# Design review: a minibinder for a Thiothrix chemoreceptor zinc-binding domain

The starting design is an 89-residue minibinder that lays its second and fourth helices against a helical face of a chemoreceptor zinc-binding domain-containing protein from Thiothrix. All structures and outcomes here are computed predictions, and real binding may differ.

Target sequence: MATNNAFFVQRLNDHIQYLRKVTNTLKGVDDFQGTACTECKLGKWLYDDGHDDLEACAPDGSQLFDLLEEKHKRFHDFSNDALTQHRSGDAVGSYRAMTEMHKLSNEMVSLLLKADRHAGVAVAA

Starting design: SEELLRETFRLLEEKGLGDNQEIKAFFRYVFEVLSGASEELKRRAKKAIDKFIELNGDPKNGDDEEFNKTMNEITQPMLEYYEYVRRLQ

In silico complex, binder last:
Amino acid sequence: MATNNAFFVQRLNDHIQYLRKVTNTLKGVDDFQGTACTECKLGKWLYDDGHDDLEACAPDGSQLFDLLEEKHKRFHDFSNDALTQHRSGDAVGSYRAMTEMHKLSNEMVSLLLKADRHAGVAVAA
Amino acid sequence: SEELLRETFRLLEEKGLGDNQEIKAFFRYVFEVLSGASEELKRRAKKAIDKFIELNGDPKNGDDEEFNKTMNEITQPMLEYYEYVRRLQ
């Protein structure tokens, strides 16, 4: 399934869309509730075809999957914490959770782009 | 094109998205992928990126459908270039 270089970019775009809903809600212009890590678009792919797709794209694909799964789960933990603390009026707690959320988000971006680069090389070969 | 990327980051700052590191990393990657592409294809990608920034920079103006549409328009030049490279080999 991951035979095309844009596949993992599309998974990244799913993540960016989810993140936009979270950050808009933290700014007070949306009312997104957040989801478990298995329920977002990226998570549905990750926990269904994600391991096989990443293994097919690179020799280290199983390691990429393990790292992405870990960062993605922790991203949902912190993004849901930020949303919960925002709803309860705890601005300091919400900001601290949001900071950790963005750190994990950037790590997820790096992993998905690494996978896309591998898929590009595999297509060329 | 470092010039295209600099112009893109300037527009992101202007529209209040300068702190969004995820989108900046994605746009940097788009231009990295297209570094060997024709100027026409690079210009199409830049136009799609500018449209995304204009339509999605202000939260009250953007929605999920517009976000998805404009993001998909950015990936189309990438898909076209990937296919072109694949055919050369």
């Amino acid at each position: 399934m991951a035979t095309n270089n844009a596949f993992f970019v599309q998974r990244l775009n799913d993540h960016i869309q989810y993140l936009r809903k979270v950050t808009n809600t933290l700014k007070g212009v949306d009312d997104f509730q957040g989801t478990a890590c298995t329920e977002c678009k990226l998570g549905k792919w990750l926990y269904d075809d994600g391991h096989d797709d990443l293994e097919a794209c690179a020799p280290d694909g199983s390691q990429l999957f393990d790292l992405l799964e870990e960062k993605h789960k922790r991203f949902h933990d912190f993004s849901n914490d930020a949303l919960t603390q925002h709803r309860s009026g705890d601005a300091v707690g919400s900001y601290r959770a949001m900071t950790e959320m963005h750190k994990l988000s950037n790590e997820m971006v790096s992993l998905l782009l690494k996978a896309d680069r591998h898929a590009g090389v595999a297509v060329a070969a | 094109s470092e010039e295209l990327l600099r112009e893109t980051f300037r527009l992101l700052e202007e529209k209040g998205l300068g702190d969004n590191q995820e989108i900046k990393a994605f746009f940097r990657y788009v231009f990295e992928v297209l570094s060997g592409a024709s100027e026409e294809l690079k210009r199409r990608a830049k136009k799609a990126i500018d449209k995304f920034i204009e339509l999605n920079g202000d939260p009250k103006n953007g929605d999920d459908e517009e976000f998805n549409k404009t993001m998909n328009e950015i990936t189309q030049p990438m898909l076209e270039y990937y296919e072109y490279v694949r055919r050369l080999q």

On binder helix 2, Glu22, Ile23, Phe26 and Tyr29 cover a hydrophobic strip formed by target Val9, Leu12, Ile16, Leu19, Val109 and Leu113. On helix 4, Phe67 and Met71 sit near target Ile16, while binder Leu79 and Tyr82 reach target Ala6. Salt bridges join binder Glu32 to target Arg117 and binder Asp64 to target Lys21. This design is the first lead, and a substitution carries forward only when its variant becomes the current lead.

## Round 1: E22Y and Y29W

With E22Y and Y29W, the predicted interaction suffers badly. In the lead, binder Glu22 hydrogen-bonds to target Ser105, and binder Tyr29 to target Asp116. The variant cannot be placed reliably. The larger rings may crowd helix 2, but their effects cannot be separated.

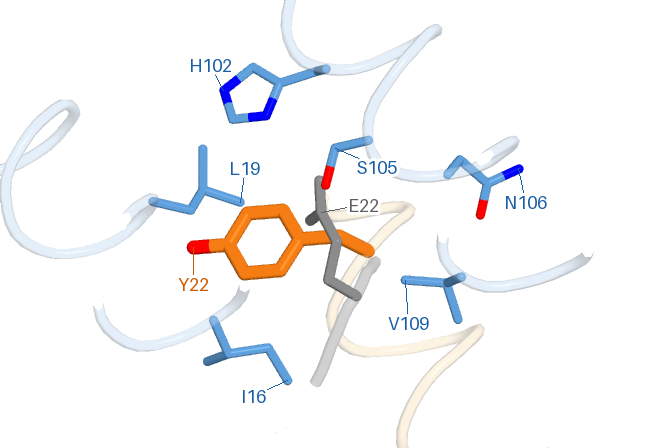
E22Y near target Ile16, Leu19, Ser105 and Val109, with the old side chain gray, the new one orange and target residues blue. Throughout, dashed lines are the polar contacts of just the one model drawn; some don't hold up in repeat predictions, and the text doesn't count them.

## Round 2: E32R

Predicted affinity after E32R is essentially unchanged, and the lead stays. Binder Glu32 pairs with target Arg117, whereas arginine puts a like charge beside it. Since the reversal is tolerated, this salt bridge probably contributes little.

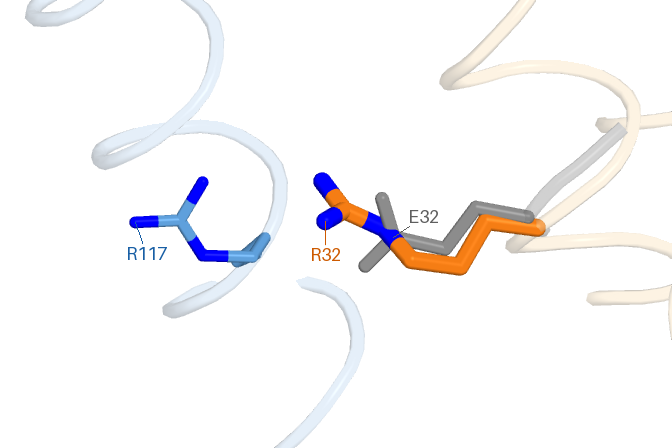
E32R beside target Arg117.

## Round 3: Y29F

Against the current lead, the Y29F variant is predicted to bind more weakly. Phenylalanine keeps the ring contacts with target Val9, Leu113, Asp116 and Arg117 but lacks the hydroxyl that donates to Asp116. That hydrogen bond likely explains tyrosine's advantage over an otherwise identical ring.

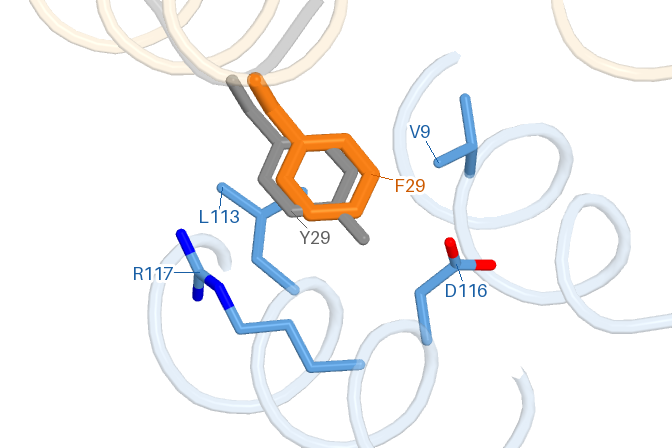
Y29F among target Val9, Leu113, Asp116 and Arg117.

## Round 4: D64F and N68M

The computed verdict on D64F with N68M is strongly detrimental. Binder Asp64 and Asn68 make polar links to target Lys21 and Gln17, respectively, which the new side chains cannot reproduce. No dependable binding mode emerges, perhaps because the hydrophobic pair suits this polar patch poorly.

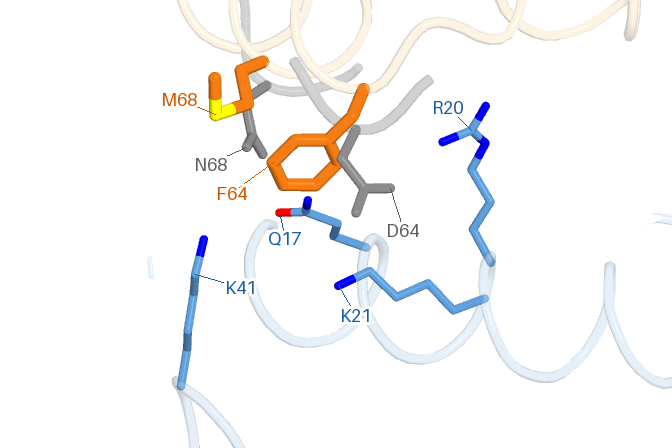
D64F and N68M overlaid on the earlier design's pose, near target Gln17, Arg20, Lys21 and Lys41.

## Round 5: Y29M and D64Y

Placed in the current lead, Y29M and D64Y seem very unfavorable to predicted binding. Binder Met29 stays on the hydrophobic strip but loses the hydrogen bond to target Asp116. Binder Tyr64 rests against target Lys21 and Asp30 without the former salt bridge.

The binder also shifts, breaking its Tyr82 hydrogen bond to target Asp116 and bringing its Glu32 near that same acid. Either substitution could be responsible.

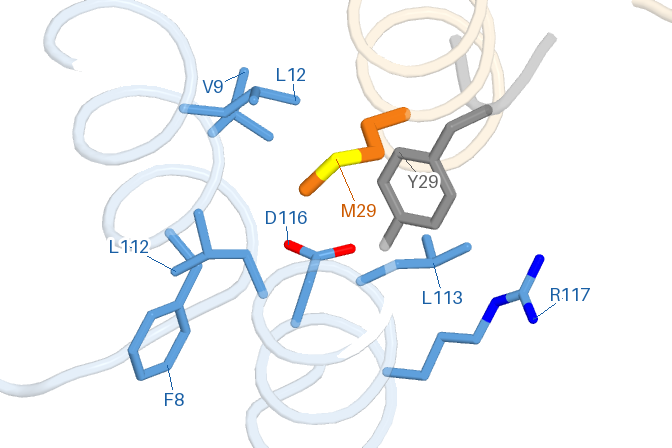
Y29M among target Val9, Leu12, Leu113, Asp116 and Arg117.

## Round 6: D64S

D64S is flagged as possibly neutral for predicted affinity and is not kept. Serine gives up the salt bridge to target Lys21 and only grazes Gln17. Binder Glu22 and Met71 also lose packing against target Ser105 and Ile16, respectively. The charge at binder position 64 appears dispensable.

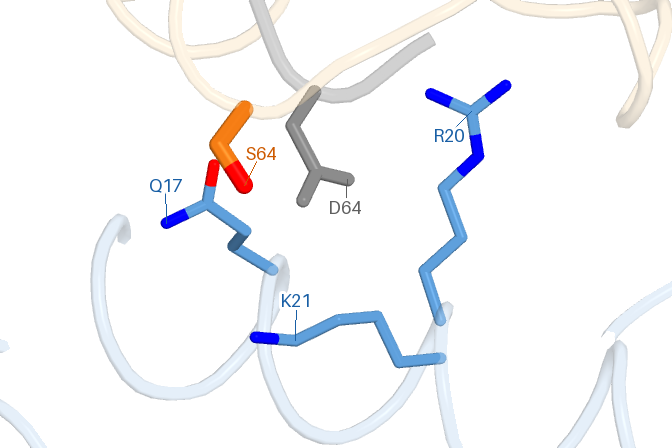
D64S near target Gln17, Arg20 and Lys21.

## Round 7: Y29A and T75I

The modelled interaction suffers heavily with Y29A and T75I. Of binder Tyr29's contacts, alanine retains only target Leu113. Binder Ile75 meets target Asn13, which threonine only brushed. The binder moves, losing its salt bridges to target Lys21 and Arg117. Removal of the aromatic ring is a plausible cause, though T75I may contribute.

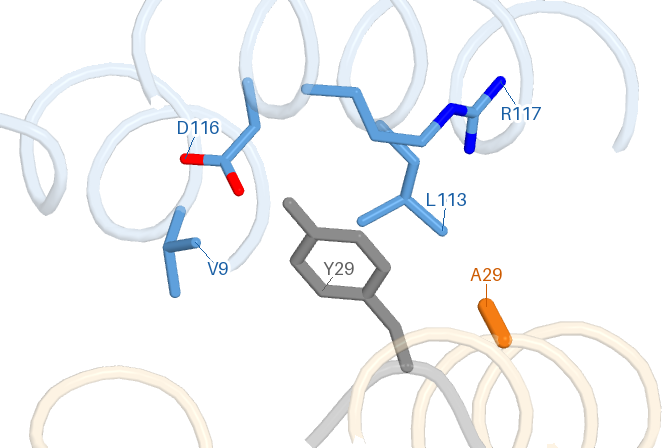
Y29A with target Val9, Leu113, Asp116 and Arg117.

## Round 8: Y29W and L79F

Expected affinity after Y29W and L79F is sharply reduced. Binder Trp29 still hydrogen-bonds to target Asp116 but leaves Val9, and binder Ile23 parts from target Ile16. Binder Phe79 touches target Ala6, as leucine did. These modest changes do not readily explain so large a drop.

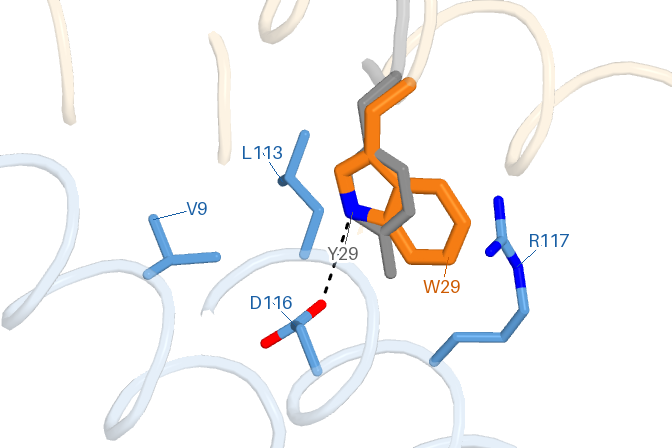
Y29W beside target Val9, Leu113, Asp116 and Arg117.

## Round 9: D64L and N68W

Compared with the current lead, the variant carrying D64L and N68W is predicted to bind far more weakly. Hydrophobic groups again replace the partners of target Lys21 and Gln17, and the binder's placement becomes uncertain. Since D64S is tolerated, added nonpolar bulk or the loss of binder Asn68 seems a likelier cause than the missing salt bridge.

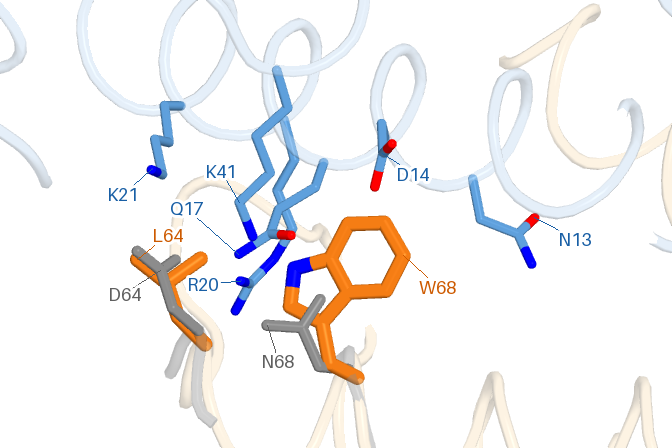
N68W and D64L overlaid on the earlier design's pose, near target Asn13, Gln17, Arg20 and Lys21.

## Round 10: E22H and Y82R

For E22H with Y82R, the computed verdict is detrimental. Binder His22 keeps glutamate's contacts and adds a hydrogen bond to target Asn106. Binder Arg82 replaces tyrosine's hydrogen bond to target Asp116 with a salt bridge and bonds to the target's Asn5 backbone.

Meanwhile, binder Tyr29 leaves target Val9 and binder Met71 leaves target Ile16. The new polar links may not repay the lost packing and the cost of shedding water.

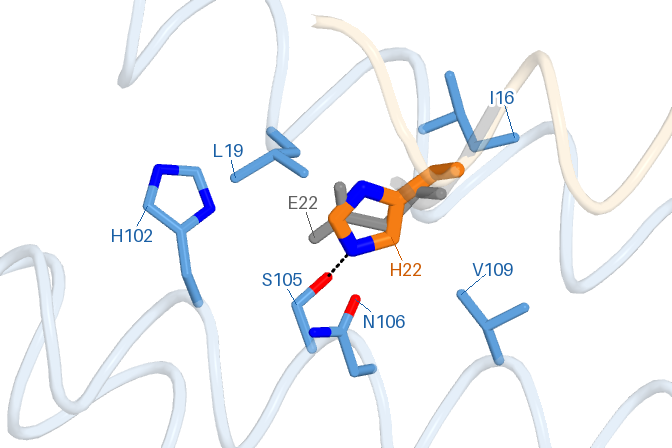
E22H among target Ile16, Leu19, Ser105, Asn106 and Val109.

## Round 11: T75K and M78R

In the current lead, T75K and M78R appear highly unfavorable to modelled binding. Binder Thr75 and Met78 only skim target Val9, with threonine also near Asn13. The variant has no trustworthy placement, possibly because long, charged side chains fit poorly beside the hydrophobic strip.

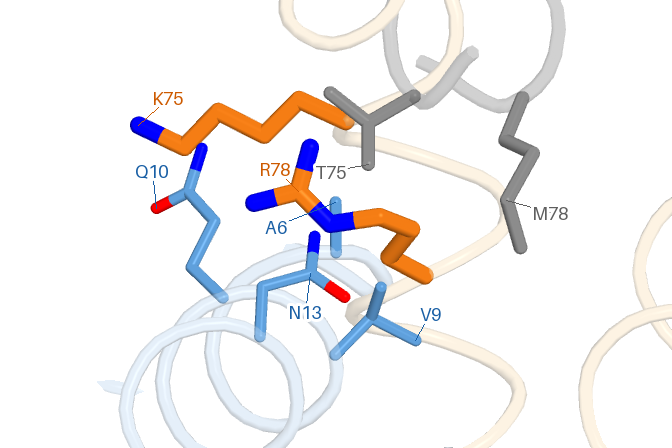
M78R and T75K overlaid on the earlier design's pose, near target Ala6, Val9, Gln10 and Asn13.

## Round 12: E22W and Y82F

E22W with Y82F is flagged for a possible large loss of predicted affinity. Tryptophan adds bulk where binder Glu22 meets target Ser105, and phenylalanine removes the hydroxyl linking binder Tyr82 to target Asp116. Either could matter, and the complex is too uncertain to show new contacts.

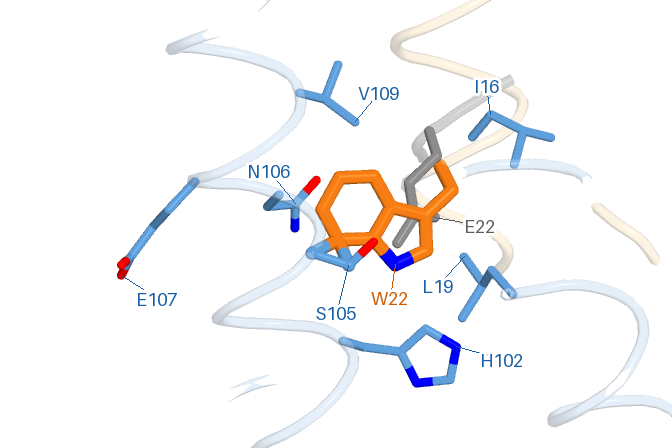
E22W near target Ile16, Leu19, His102, Ser105 and Val109.

## Round 13: Y29F and L79E

The predicted interaction suffers greatly with Y29F and L79E. Binder Phe29 again lacks the hydrogen bond to target Asp116, while binder Glu79 keeps leucine's contact with target Ala6. The loss exceeds that of Y29F alone, suggesting an added cost for a carboxylate against this nonpolar spot.

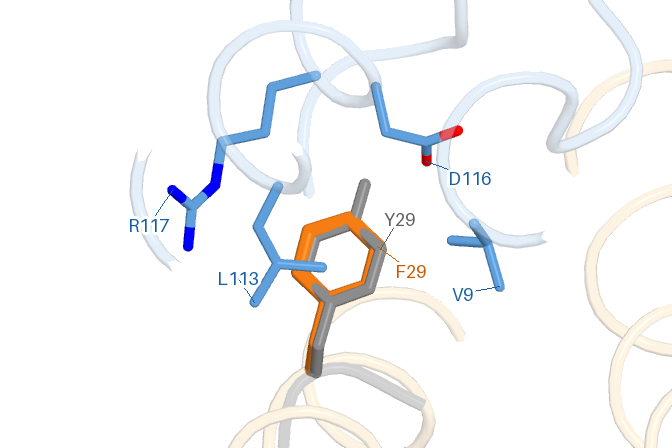
Y29F with target Val9, Leu113, Asp116 and Arg117.

## Round 14: R86K

Computed affinity after R86K is about the same, so the lead stands. Neither arginine nor lysine holds a lasting target contact from this site late in helix 4. Binder Tyr82 loses contact with target Ala6 at no evident cost.

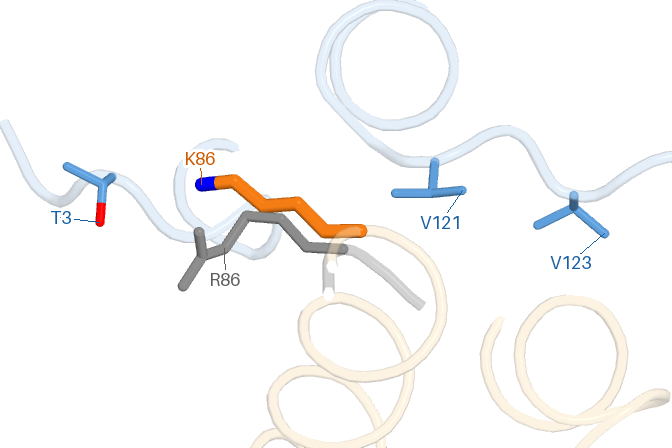
R86K with target Thr3, Val121 and Val123.

## Round 15: E22L

Relative to the current lead, the E22L variant is expected to bind much more weakly. Binder Glu22 lies along target Ile16, Leu19 and Val109 while hydrogen-bonding to Ser105. With leucine, no convincing arrangement is found.

The site probably needs a well-placed polar tip on a side chain of modest bulk. That would fit histidine preserving the contacts and the tyrosine and tryptophan variants faring badly, although those all carry a second substitution.

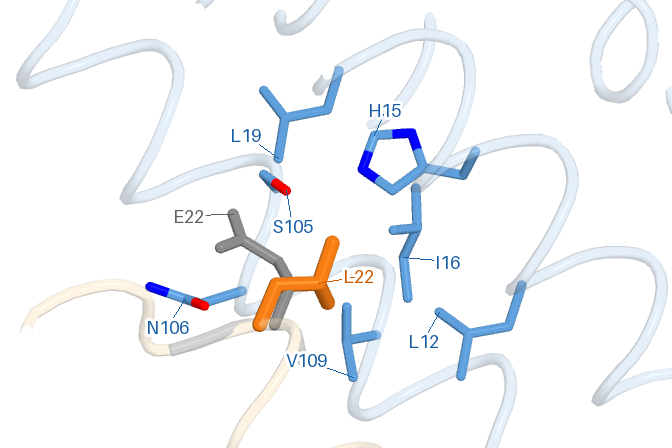
E22L overlaid on the earlier design's pose, near target Ile16, Leu19, Ser105 and Val109.

## Round 16: G62N

The computed verdict on G62N is strongly beneficial, and this variant becomes the current lead. Binder Gly62, in the loop before helix 4, has only a glancing contact with target Arg20. Asparagine hydrogen-bonds to target Asp30, and binder Asn56 and Asn61 gain backbone hydrogen bonds to target Arg20. The new side chain may hold the loop where its carbonyls can receive that arginine.

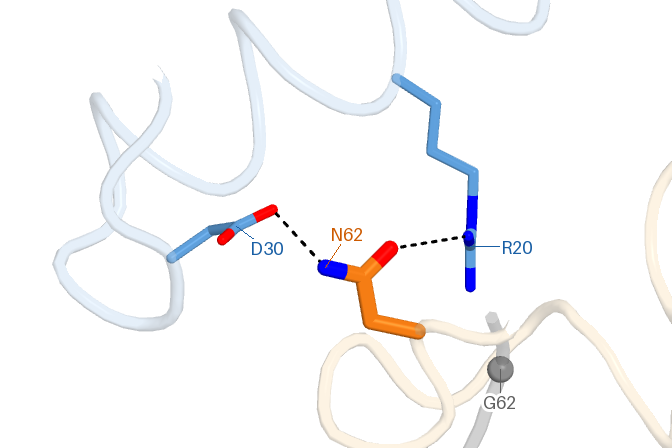
G62N near target Arg20 and Asp30, with the old binder overlaid on the new pose.

## Round 17: I23L and F52Y

Added to the current lead, I23L and F52Y seem favorable to predicted binding, and both carry forward with G62N. Binder Leu23 meets target Ile16 as isoleucine did. On helix 3, Phe52 has no persistent target contact, but tyrosine reaches target Asn13 and Gln17 with hydrogen bonds. Binder Thr75 also gains contact with target Ala6.

A hydroxyl can both donate and accept, which suits these amides. It may explain the gain, but neither substitution is tested alone.

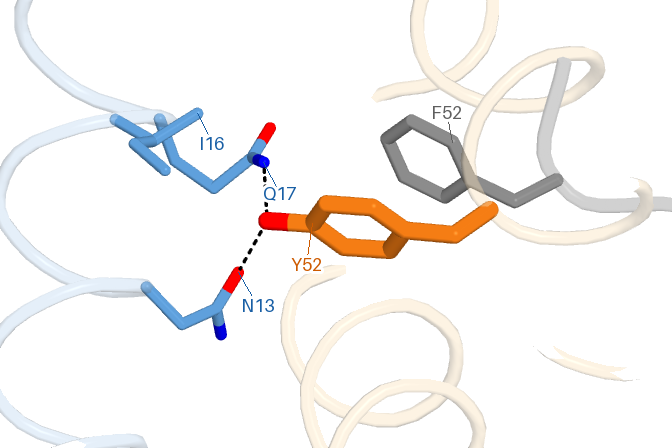
F52Y beside target Asn13, Ile16 and Gln17.

## Round 18: L79A and Q89F

L79A with Q89F is flagged as possibly making no difference to predicted affinity, and neither is kept. Binder Leu79 now lies against target Asn5, a contact alanine preserves. At the binder's terminus, phenylalanine loses glutamine's faint contact with target Ala124 and Ala125. Binder Asn56 also loses its backbone bond to target Arg20. Neither replaced side chain appears essential.

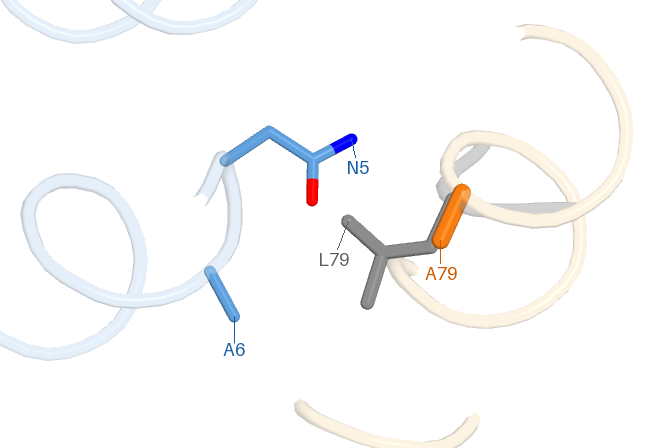
L79A beside target Asn5 and Ala6.

## Round 19: Y29W and L79M

The modelled interaction is largely unaffected by Y29W and L79M, and the lead stays. Binder Trp29 loses tyrosine's hydrogen bonds to target Asp116 and the Arg117 backbone, but keeps the packing and adds target Val9. Binder Met79 trades target Asn5 for light contact with Thr3 and Ala6, while binder Tyr82 reaches target Val123.

Extra packing may offset the lost bonds. The contrast with round 8 could reflect either the different lead or the different residue at binder position 79.

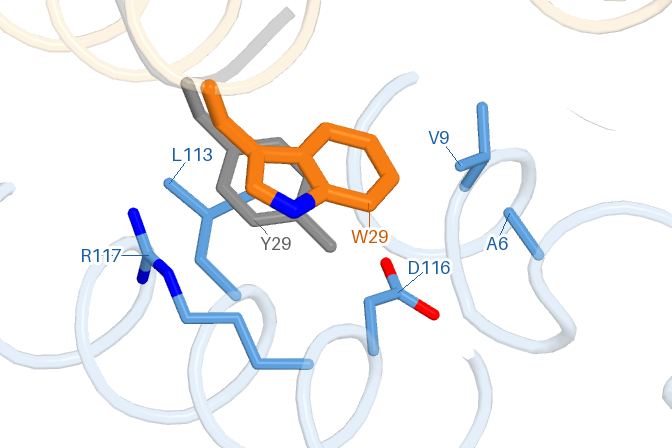
Y29W among target Val9, Leu113, Asp116 and Arg117.

## The best design and what the target wants

The highest-ranked design comes from round 17. It carries I23L, F52Y and G62N and is predicted to bind far better than the start, with a confidently modelled interface.

Final sequence: SEELLRETFRLLEEKGLGDNQELKAFFRYVFEVLSGASEELKRRAKKAIDKYIELNGDPKNNDDEEFNKTMNEITQPMLEYYEYVRRLQ

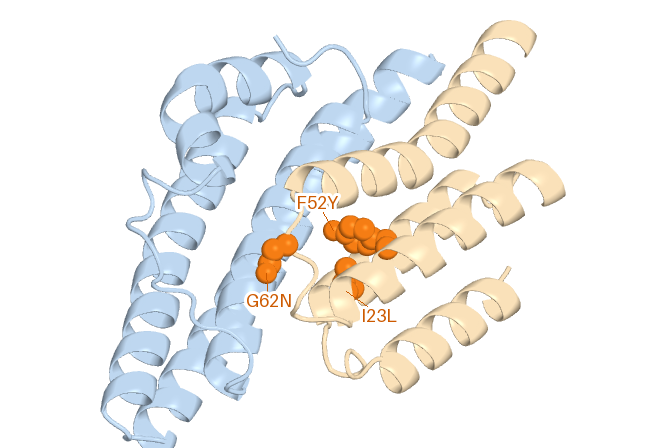
The final complex, with the target pale blue, the binder pale orange and the I23L, F52Y and G62N side chains as orange spheres.

Along the target's hydrophobic strip, the predictions favor nonpolar cover, supplied by binder Leu23 and Phe26, flanked by side chains that combine packing with hydrogen bonding. Glutamate suits binder position 22, opposite target Ser105. Binder position 29 favors an aromatic ring near target Leu113 and Asp116: tyrosine outperforms phenylalanine, and tryptophan is tolerated in one setting.

On the target's polar patch, the predictions favor hydrogen-bond partners: binder Tyr52 for target Asn13 and Gln17, and backbone groups between binder Leu55 and Asn61 for target Arg20. Asparagine at binder position 62 gives the clearest gain, although its bond to target Asp30 is not among the final design's contacts. Binder Phe67 and Met71 provide packing alongside but are never varied.

The predictions tolerate changes to the charges at binder positions 32 and 64, and alanine or methionine at 79. They argue against leucine at 22 and, on the evidence of paired substitutions only, against large rings at 22, nonaromatic residues at 29, hydrophobic pairs at 64 and 68, positive charges at 75 and 78, and glutamate at 79.